How can a binder grip a site where greasy side chains lie among exposed backbone and charged groups, many of them on loops? An archaeal dihydrofolate reductase poses this problem for a nanobody of 126 residues. All structures and binding outcomes here come from computed models of the complex, and none is measured.

Target sequence: MRIVALVACDLNGAIGKQGDLPWRLPSDLARFKQRTMGAPIIMGRKTYESIGRPLPGRLNIVISRTSNFEGVIMARSPAAAITACGAVDEAFIIGGGEIYRLFDLDILELTVVQTTIEGADTFFEIPAQMEISSIAESQQGENDEHPWVLKILERTQ

Starting nanobody: QVQLVESGGGLVQAGGSLRLSCAASGRTRSLIEMGWFRQAQGKEREFVATINLYFGDEYYTNSVKGRFTISRDDATNTVYLQMNSLKPEDTAIYYCAARHGGKRPPKDLVKMFAYWGQGTQVTVSS

Here is the predicted structure of the unmutated complex.
Amino acid sequence: MRIVALVACDLNGAIGKQGDLPWRLPSDLARFKQRTMGAPIIMGRKTYESIGRPLPGRLNIVISRTSNFEGVIMARSPAAAITACGAVDEAFIIGGGEIYRLFDLDILELTVVQTTIEGADTFFEIPAQMEISSIAESQQGENDEHPWVLKILERTQ
Amino acid sequence: QVQLVESGGGLVQAGGSLRLSCAASGRTRSLIEMGWFRQAQGKEREFVATINLYFGDEYYTNSVKGRFTISRDDATNTVYLQMNSLKPEDTAIYYCAARHGGKRPPKDLVKMFAYWGQGTQVTVSS
Repeated sequence: MRIVALVACDLNGAIGKQGDLPWRLPSDLARFKQRTMGAPIIMGRKTYESIGRPLPGRLNIVISRTSNFEGVIMARSPAAAITACGAVDEAFIIGGGEIYRLFDLDILELTVVQTTIEGADTFFEIPAQMEISSIAESQQGENDEHPWVLKILERTQ
Repeated sequence: QVQLVESGGGLVQAGGSLRLSCAASGRTRSLIEMGWFRQAQGKEREFVATINLYFGDEYYTNSVKGRFTISRDDATNTVYLQMNSLKPEDTAIYYCAARHGGKRPPKDLVKMFAYWGQGTQVTVSS
């Protein structure tokens, strides 16, 4: 089973500032939906609380030591989250920022938003063993606030 | 502050179609979900359809699946409800609703939503 992280960051690797939604990128969100449909998605408690409901058509796995939510699979550890995925080809880590580093990633699909967040306080760091395997052309859908570039990174080992 | 303005309600014969619109204005950037609830005479307000504005996912109550379609116009902060194959049971006041994200979502979907429109009447004659 491949563990795939889906991450959006600015040009400096910033992913957030004090809980604010840093951008709206409807075309990247459409890509996210298409990419994850039918697969397990793994998220932290805060990410799930932000959406408030299970995402349809996907096995929703929420990591928390103490919280309980109906309609999703609660995992008390990263190992429990992986076990809950079952026999599938891919499982997706969708955030938040503290969740990505709990897993040994096979693939990183990184949306690099062509902007810089002023006063950012949360950053994503690419794991050292991951190398760029492709970089897509810059794109901006009709209602995207910024242009963005999709980078695919893969584990070298 | 978010203001929601519905339009598109009316009288239609069973089997007919209507399209409801909801335009959001004000502090709309932090909205995470918008959609439609309805309240029939003498009944409680119930969930109909919503769309997650961050993830794009659509949610429907079972009685409207396959007949109603929620959609969003990304350019205008407007959400639509296309209602096809209407039945007399669909007669209700339809309310647009919107919410921000929350720390612990309540089980009652109505309580999750902080902003409400004035409502638009949909009447389906047999």

Numbering is sequential along each chain, with no antibody scheme applied. Mutations are always in the binder, and each trial is compared with the template, the best design so far.

Trial 1. Does G102L leave the binder's affinity intact?

Prediction: Yes, affinity is about the same, and the template stays. In CDR3, leucine only grazes target E49 and S50, as glycine does, so the added bulk seems to find little use.

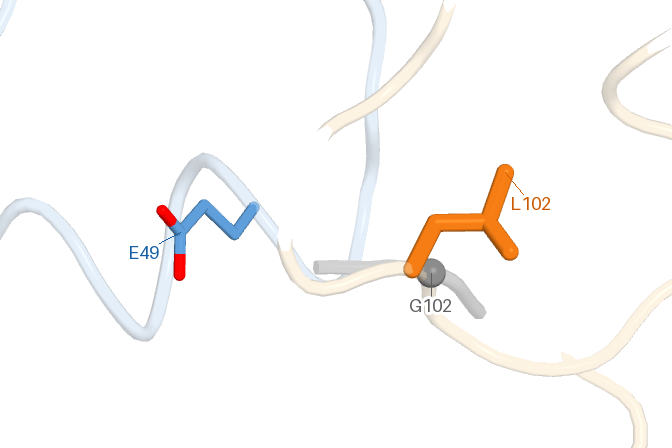
G102L beside target E49, with the old side chain in gray, the new in orange and target residues in blue. Each close-up shows one of several predicted models, with close polar atoms joined by dashes; some don't hold up in repeat predictions, and the text doesn't count them.

Trial 2. Is the F55Y variant a stronger binder than the template, or a weaker one?

Prediction: A stronger binder, and it becomes the template. Either ring at this CDR2 position sits against hydrophobic target residues F32, I51 and L55. The hydroxyl has no evident partner, so the contacts leave the gain unexplained.

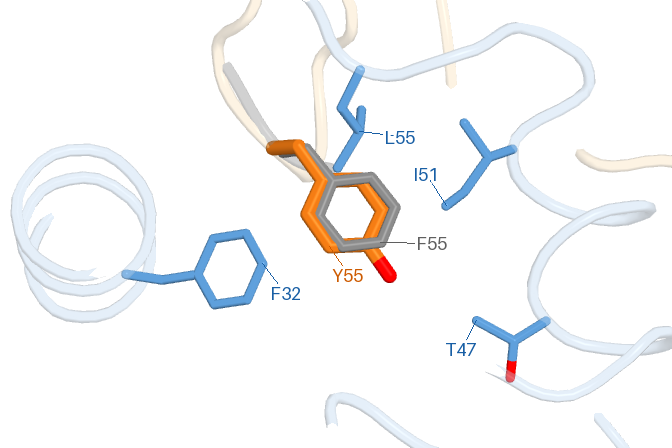
F55Y among target F32, T47, I51 and L55.

Trial 3. Is L31D/Y54W favourable or unfavourable for binding?

Prediction: Unfavourable, and the pair is dropped. In the template, L31 in CDR1 has a backbone hydrogen bond to target R24, and Y54 in CDR2 lies against target L21 and L29. The variant cannot be placed reliably, and neither the new charge nor the larger ring can be singled out.

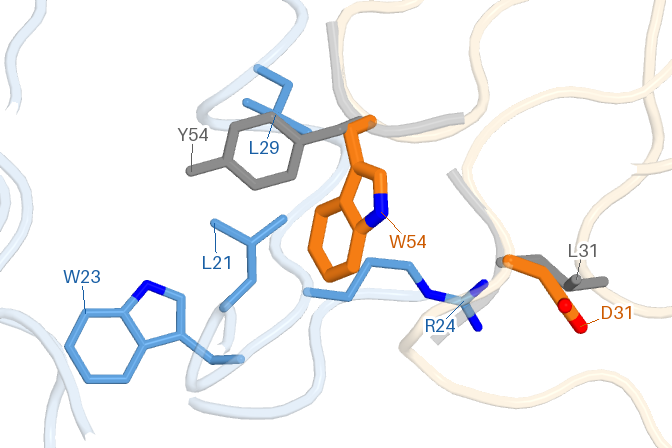
L31D/Y54W with target L21, W23, R24 and L29.

Trial 4. Is the G102L/P105I variant predicted to bind more strongly?

Prediction: Yes, it appears to, and both mutations are kept. In CDR3, P105 touches target E49 and G52, while isoleucine also reaches target Y48 and F69. Binder L102 remains peripheral and is neutral alone in trial 1, so isoleucine's contact with these aromatic residues probably supplies the gain.

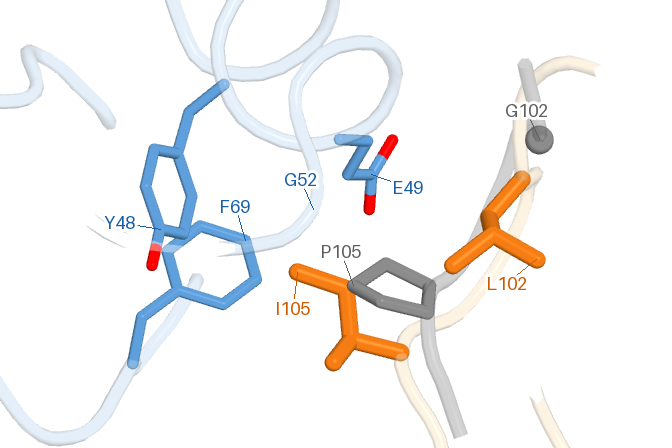
G102L/P105I with target Y48, E49, G52 and F69.

Trial 5. Should the D57E/M112F variant bind worse than the template?

Prediction: Yes, worse, so it is set aside. In CDR2, glutamate keeps aspartate's salt bridge to target R58 and adds another to target K33. In CDR3, phenylalanine keeps methionine's contact with target G52 but loses target R53. Either mutation could be responsible, and an extra salt bridge evidently guarantees nothing.

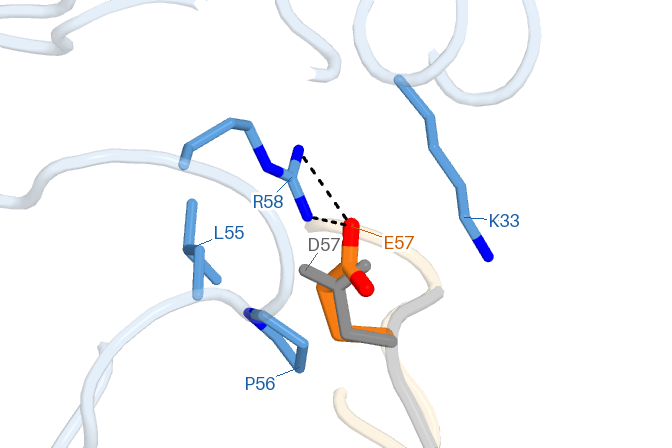
D57E with target K33, L55, P56 and R58.

Trial 6. What happens to binding with Y54R?

Prediction: It is roughly unchanged, and the template stays. Arginine preserves tyrosine's contact with target L21 and adds a hydrogen bond to target S50. Losses elsewhere, including binder I32's contact with target L21, may offset that bond.

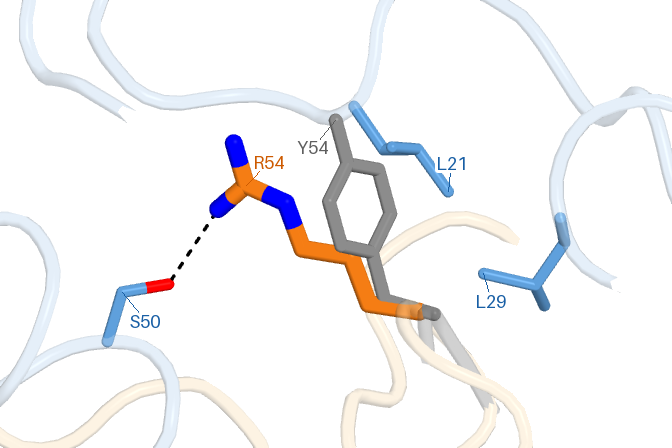
Y54R with target L21, L29 and S50.

Trial 7. Does Y59K/R99K leave affinity intact?

Prediction: No, affinity drops sharply, and the pair is discarded. Y59 in CDR2 rests on target R53 and P56 and hydrogen-bonds to the backbone of target P54, while R99 in CDR3 bonds to the backbone of target I51. Lysine offers neither a ring nor arginine's broad hydrogen-bonding head, a plausible cause, although the variant has no trustworthy bound model.

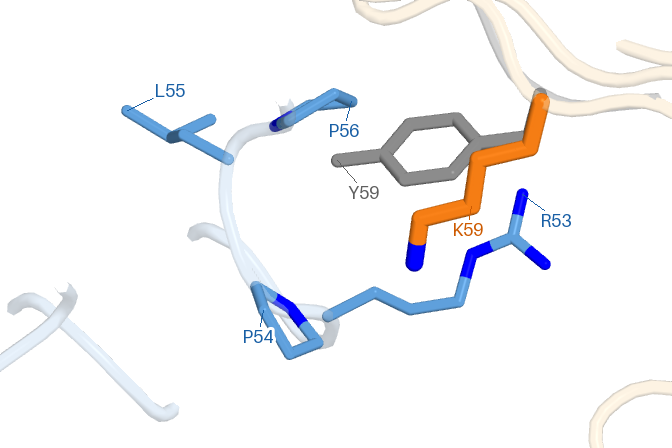
Y59K, laid onto the earlier design's pose, with target R53, P54, L55 and P56.

Trial 8. Which better describes the K111D variant: stronger than the template, or weaker?

Prediction: Neither; it binds equivalently and is not kept. This CDR3 position makes no lasting target contact with either side chain, which probably explains why it tolerates charge reversal.

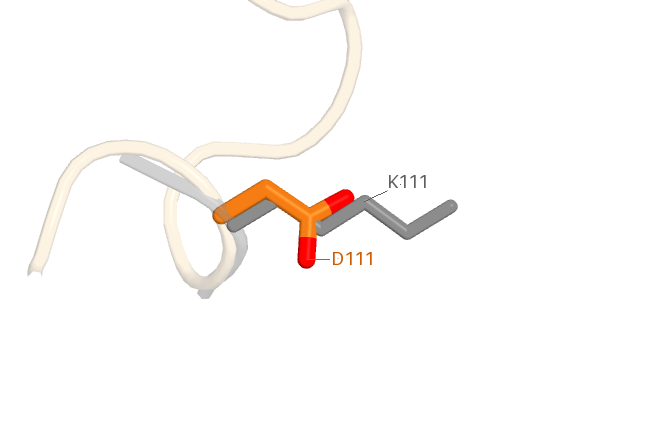
K111D, with no target residue near enough to draw.

Trial 9. Is G56D favourable or unfavourable for binding?

Prediction: Neither; it looks neutral, and glycine stays. In CDR2, a glancing contact with target K33 becomes a backbone hydrogen bond. The cost of drawing water away from aspartate may cancel the benefit.

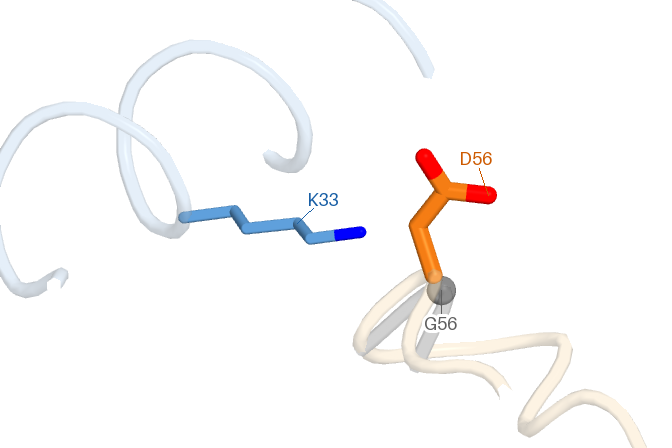
G56D beside target K33.

Trial 10. Is the R99G variant predicted to bind more strongly?

Prediction: No, it appears to bind far more weakly, and arginine stays. Glycine removes the side chain that bonds to the backbone of target I51, and the variant's position on the target becomes uncertain. This lone mutation suggests that binder R99 anchors the interface, supports the shape of CDR3, or both.

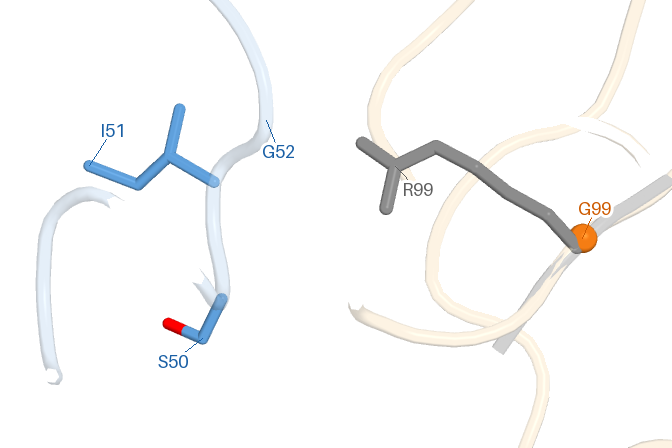
R99G with target S50, I51 and G52.

Trial 11. Should the G101P variant bind worse than the template?

Prediction: No, it should bind better, and it is carried forward. Glycine has no steady partner, whereas proline settles against target S50. Its ring may also stiffen CDR3, lowering the cost of ordering the loop.

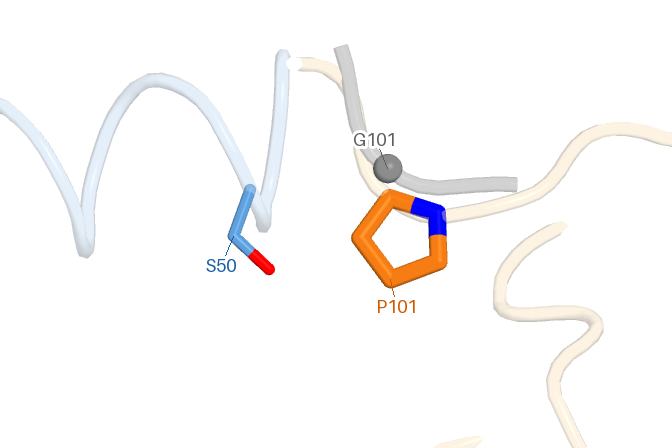
G101P beside target S50.

Trial 12. What happens to binding with Y54R on this template?

Prediction: Binding gets weaker, so tyrosine stays. Arginine keeps target L21 but gives up target L29, this time without bonding to target S50. Binder R29, L31 and L53 also lose backbone hydrogen bonds to target R24. The mutation's effect seems to depend on its surroundings.

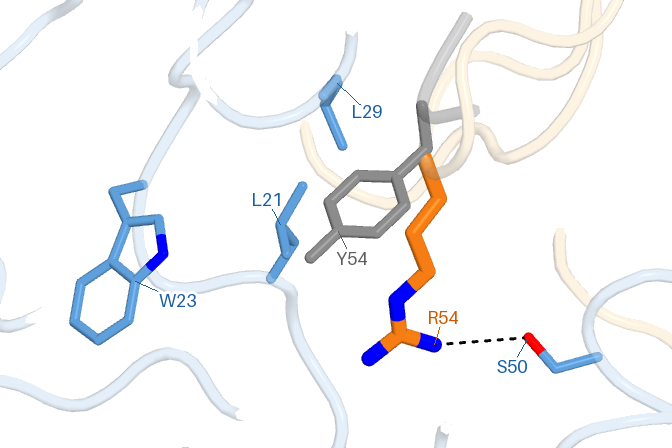
Y54R with target L21, W23, L29 and S50.

Trial 13. Does D57N leave affinity intact?

Prediction: No, affinity falls steeply, and aspartate is retained. Asparagine still lies against target L55 and P56, but the salt bridge to target R58 becomes an ordinary hydrogen bond. Since the side chains are similar in size, the missing charge is the likely cause.

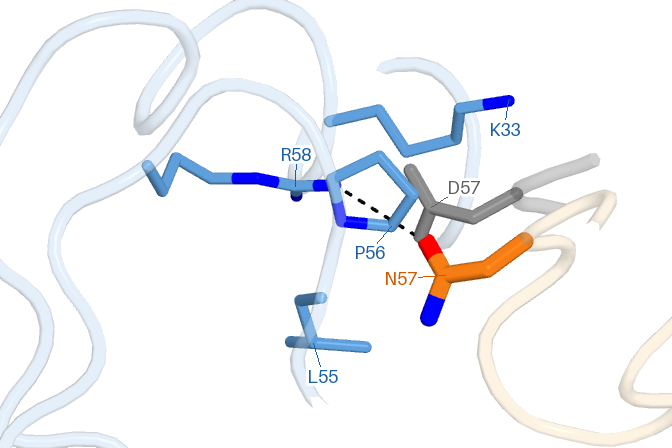
D57N with target K33, L55, P56 and R58.

Trial 14. Is the I32M variant a stronger or a weaker binder than the template?

Prediction: A stronger one, and it takes over. In CDR1, isoleucine only brushes target S50 and I51, while the longer, flexible methionine fits against that I51. CDR3 may benefit too: binder P101 now meets target L21, and binder L102 forms a backbone-to-backbone hydrogen bond with target S50.

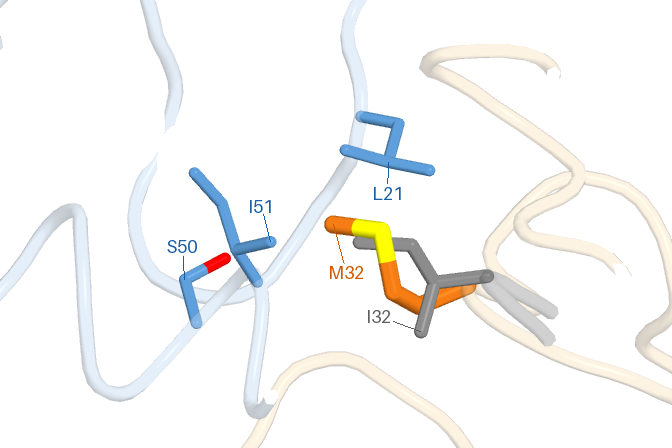
I32M with target L21, S50 and I51.

Trial 15. Is Y54R/G56D favourable or unfavourable for binding?

Prediction: Favourable, and both join the template. Arginine again keeps target L21 and releases target L29, but aspartate now covers that L29 and makes a backbone hydrogen bond to target K33. The gain comes despite lost CDR1 hydrogen bonds. Neither mutation helps alone on earlier templates, so they may complement each other, though the changed template could also matter.

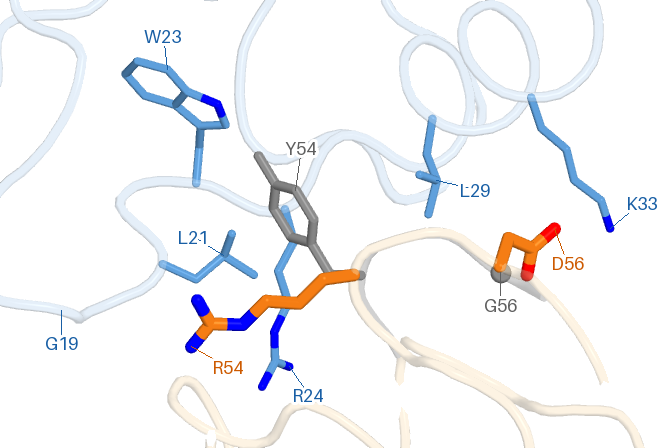
Y54R/G56D with target G19, L21, W23, R24, L29 and K33.

Trial 16. Is the L109I variant predicted to bind more strongly?

Prediction: No, it appears comparable, and leucine stays. In CDR3, leucine leans on target R53 while isoleucine scarcely reaches it, suggesting that this contact contributes little.

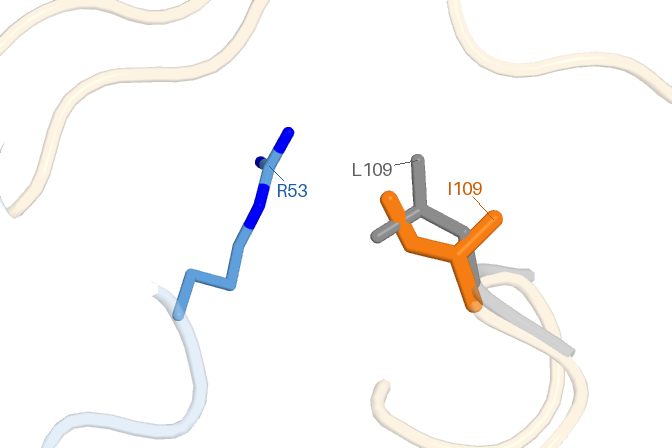
L109I beside target R53.

Trial 17. Should the R29D/S30D variant bind worse than the template?

Prediction: Yes, far worse, and it is rejected. In CDR1, position 29 loses its salt bridge to target E145 and its contact with target L21. Position 30, formerly just skimming target D20, now puts a like charge beside it, and binder R27 loses its salt bridge to that aspartate. The added negative charge probably suits these acidic neighbours poorly.

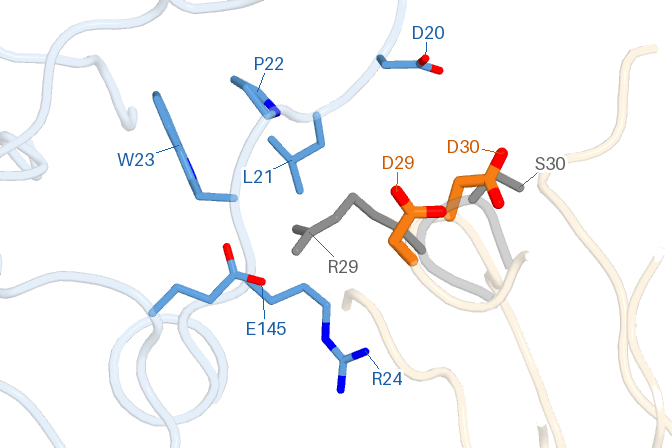
R29D/S30D with target D20, L21, P22, W23, R24 and E145.

Trial 18. What happens to binding with R29H/L102F?

Prediction: Binding gets much weaker, and the template stands. Histidine lies against target P22, W23 and R24, but replaces arginine's salt bridge to target E145 with a hydrogen bond. Phenylalanine preserves leucine's backbone bond with target S50. The lost salt bridge, shared with trial 17, is a reasonable suspect, though neither mutation is tested alone.

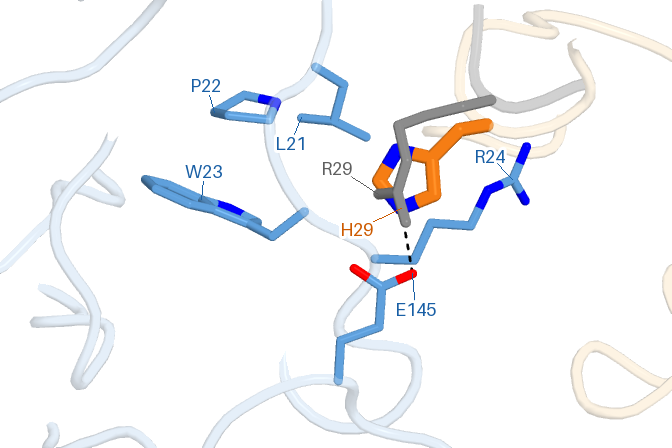
R29H with target L21, P22, W23, R24 and E145.

The best design overall comes from trial 15 and carries I32M/Y54R/F55Y/G56D/G101P/G102L/P105I. It is predicted to bind far better than the starting nanobody, with a confidently modelled interface.

Final sequence: QVQLVESGGGLVQAGGSLRLSCAASGRTRSLMEMGWFRQAQGKEREFVATINLRYDDEYYTNSVKGRFTISRDDATNTVYLQMNSLKPEDTAIYYCAARHPLKRIPKDLVKMFAYWGQGTQVTVSS

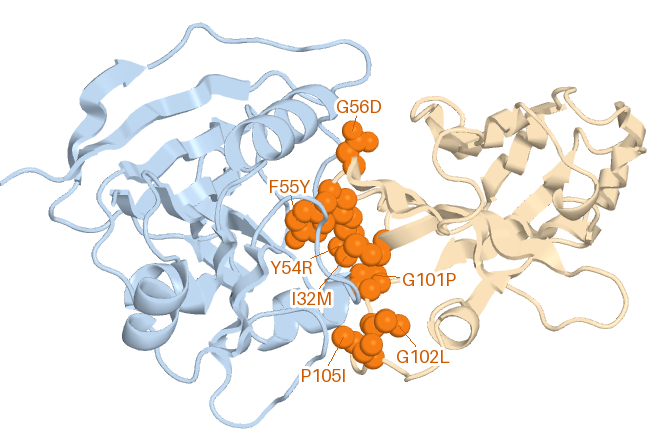
The final complex, with the target in pale blue, the binder in pale orange and side chains that differ from the start as orange spheres.

The predictions favour a binder that follows the target from Y48 to R58, pairing polar anchors with close hydrophobic contact. The clearest needs are arginine at binder position 99, bonding to the backbone of target S50 and I51, and aspartate at 57, opposite target R58. Around them, the models prefer tyrosine at 55 in the hydrophobic patch, methionine at 32, proline at 101 and probably isoleucine at 105. Binder Y59 and R29 look worth preserving, and R54 with D56 is favoured as a pair, though this evidence comes from combined mutations.

The predictions argue against removing the arginine at 99, neutralising position 57, making 29 and 30 both acidic, or introducing Y54R alone. They give little reason to alter binder positions 109 or 111.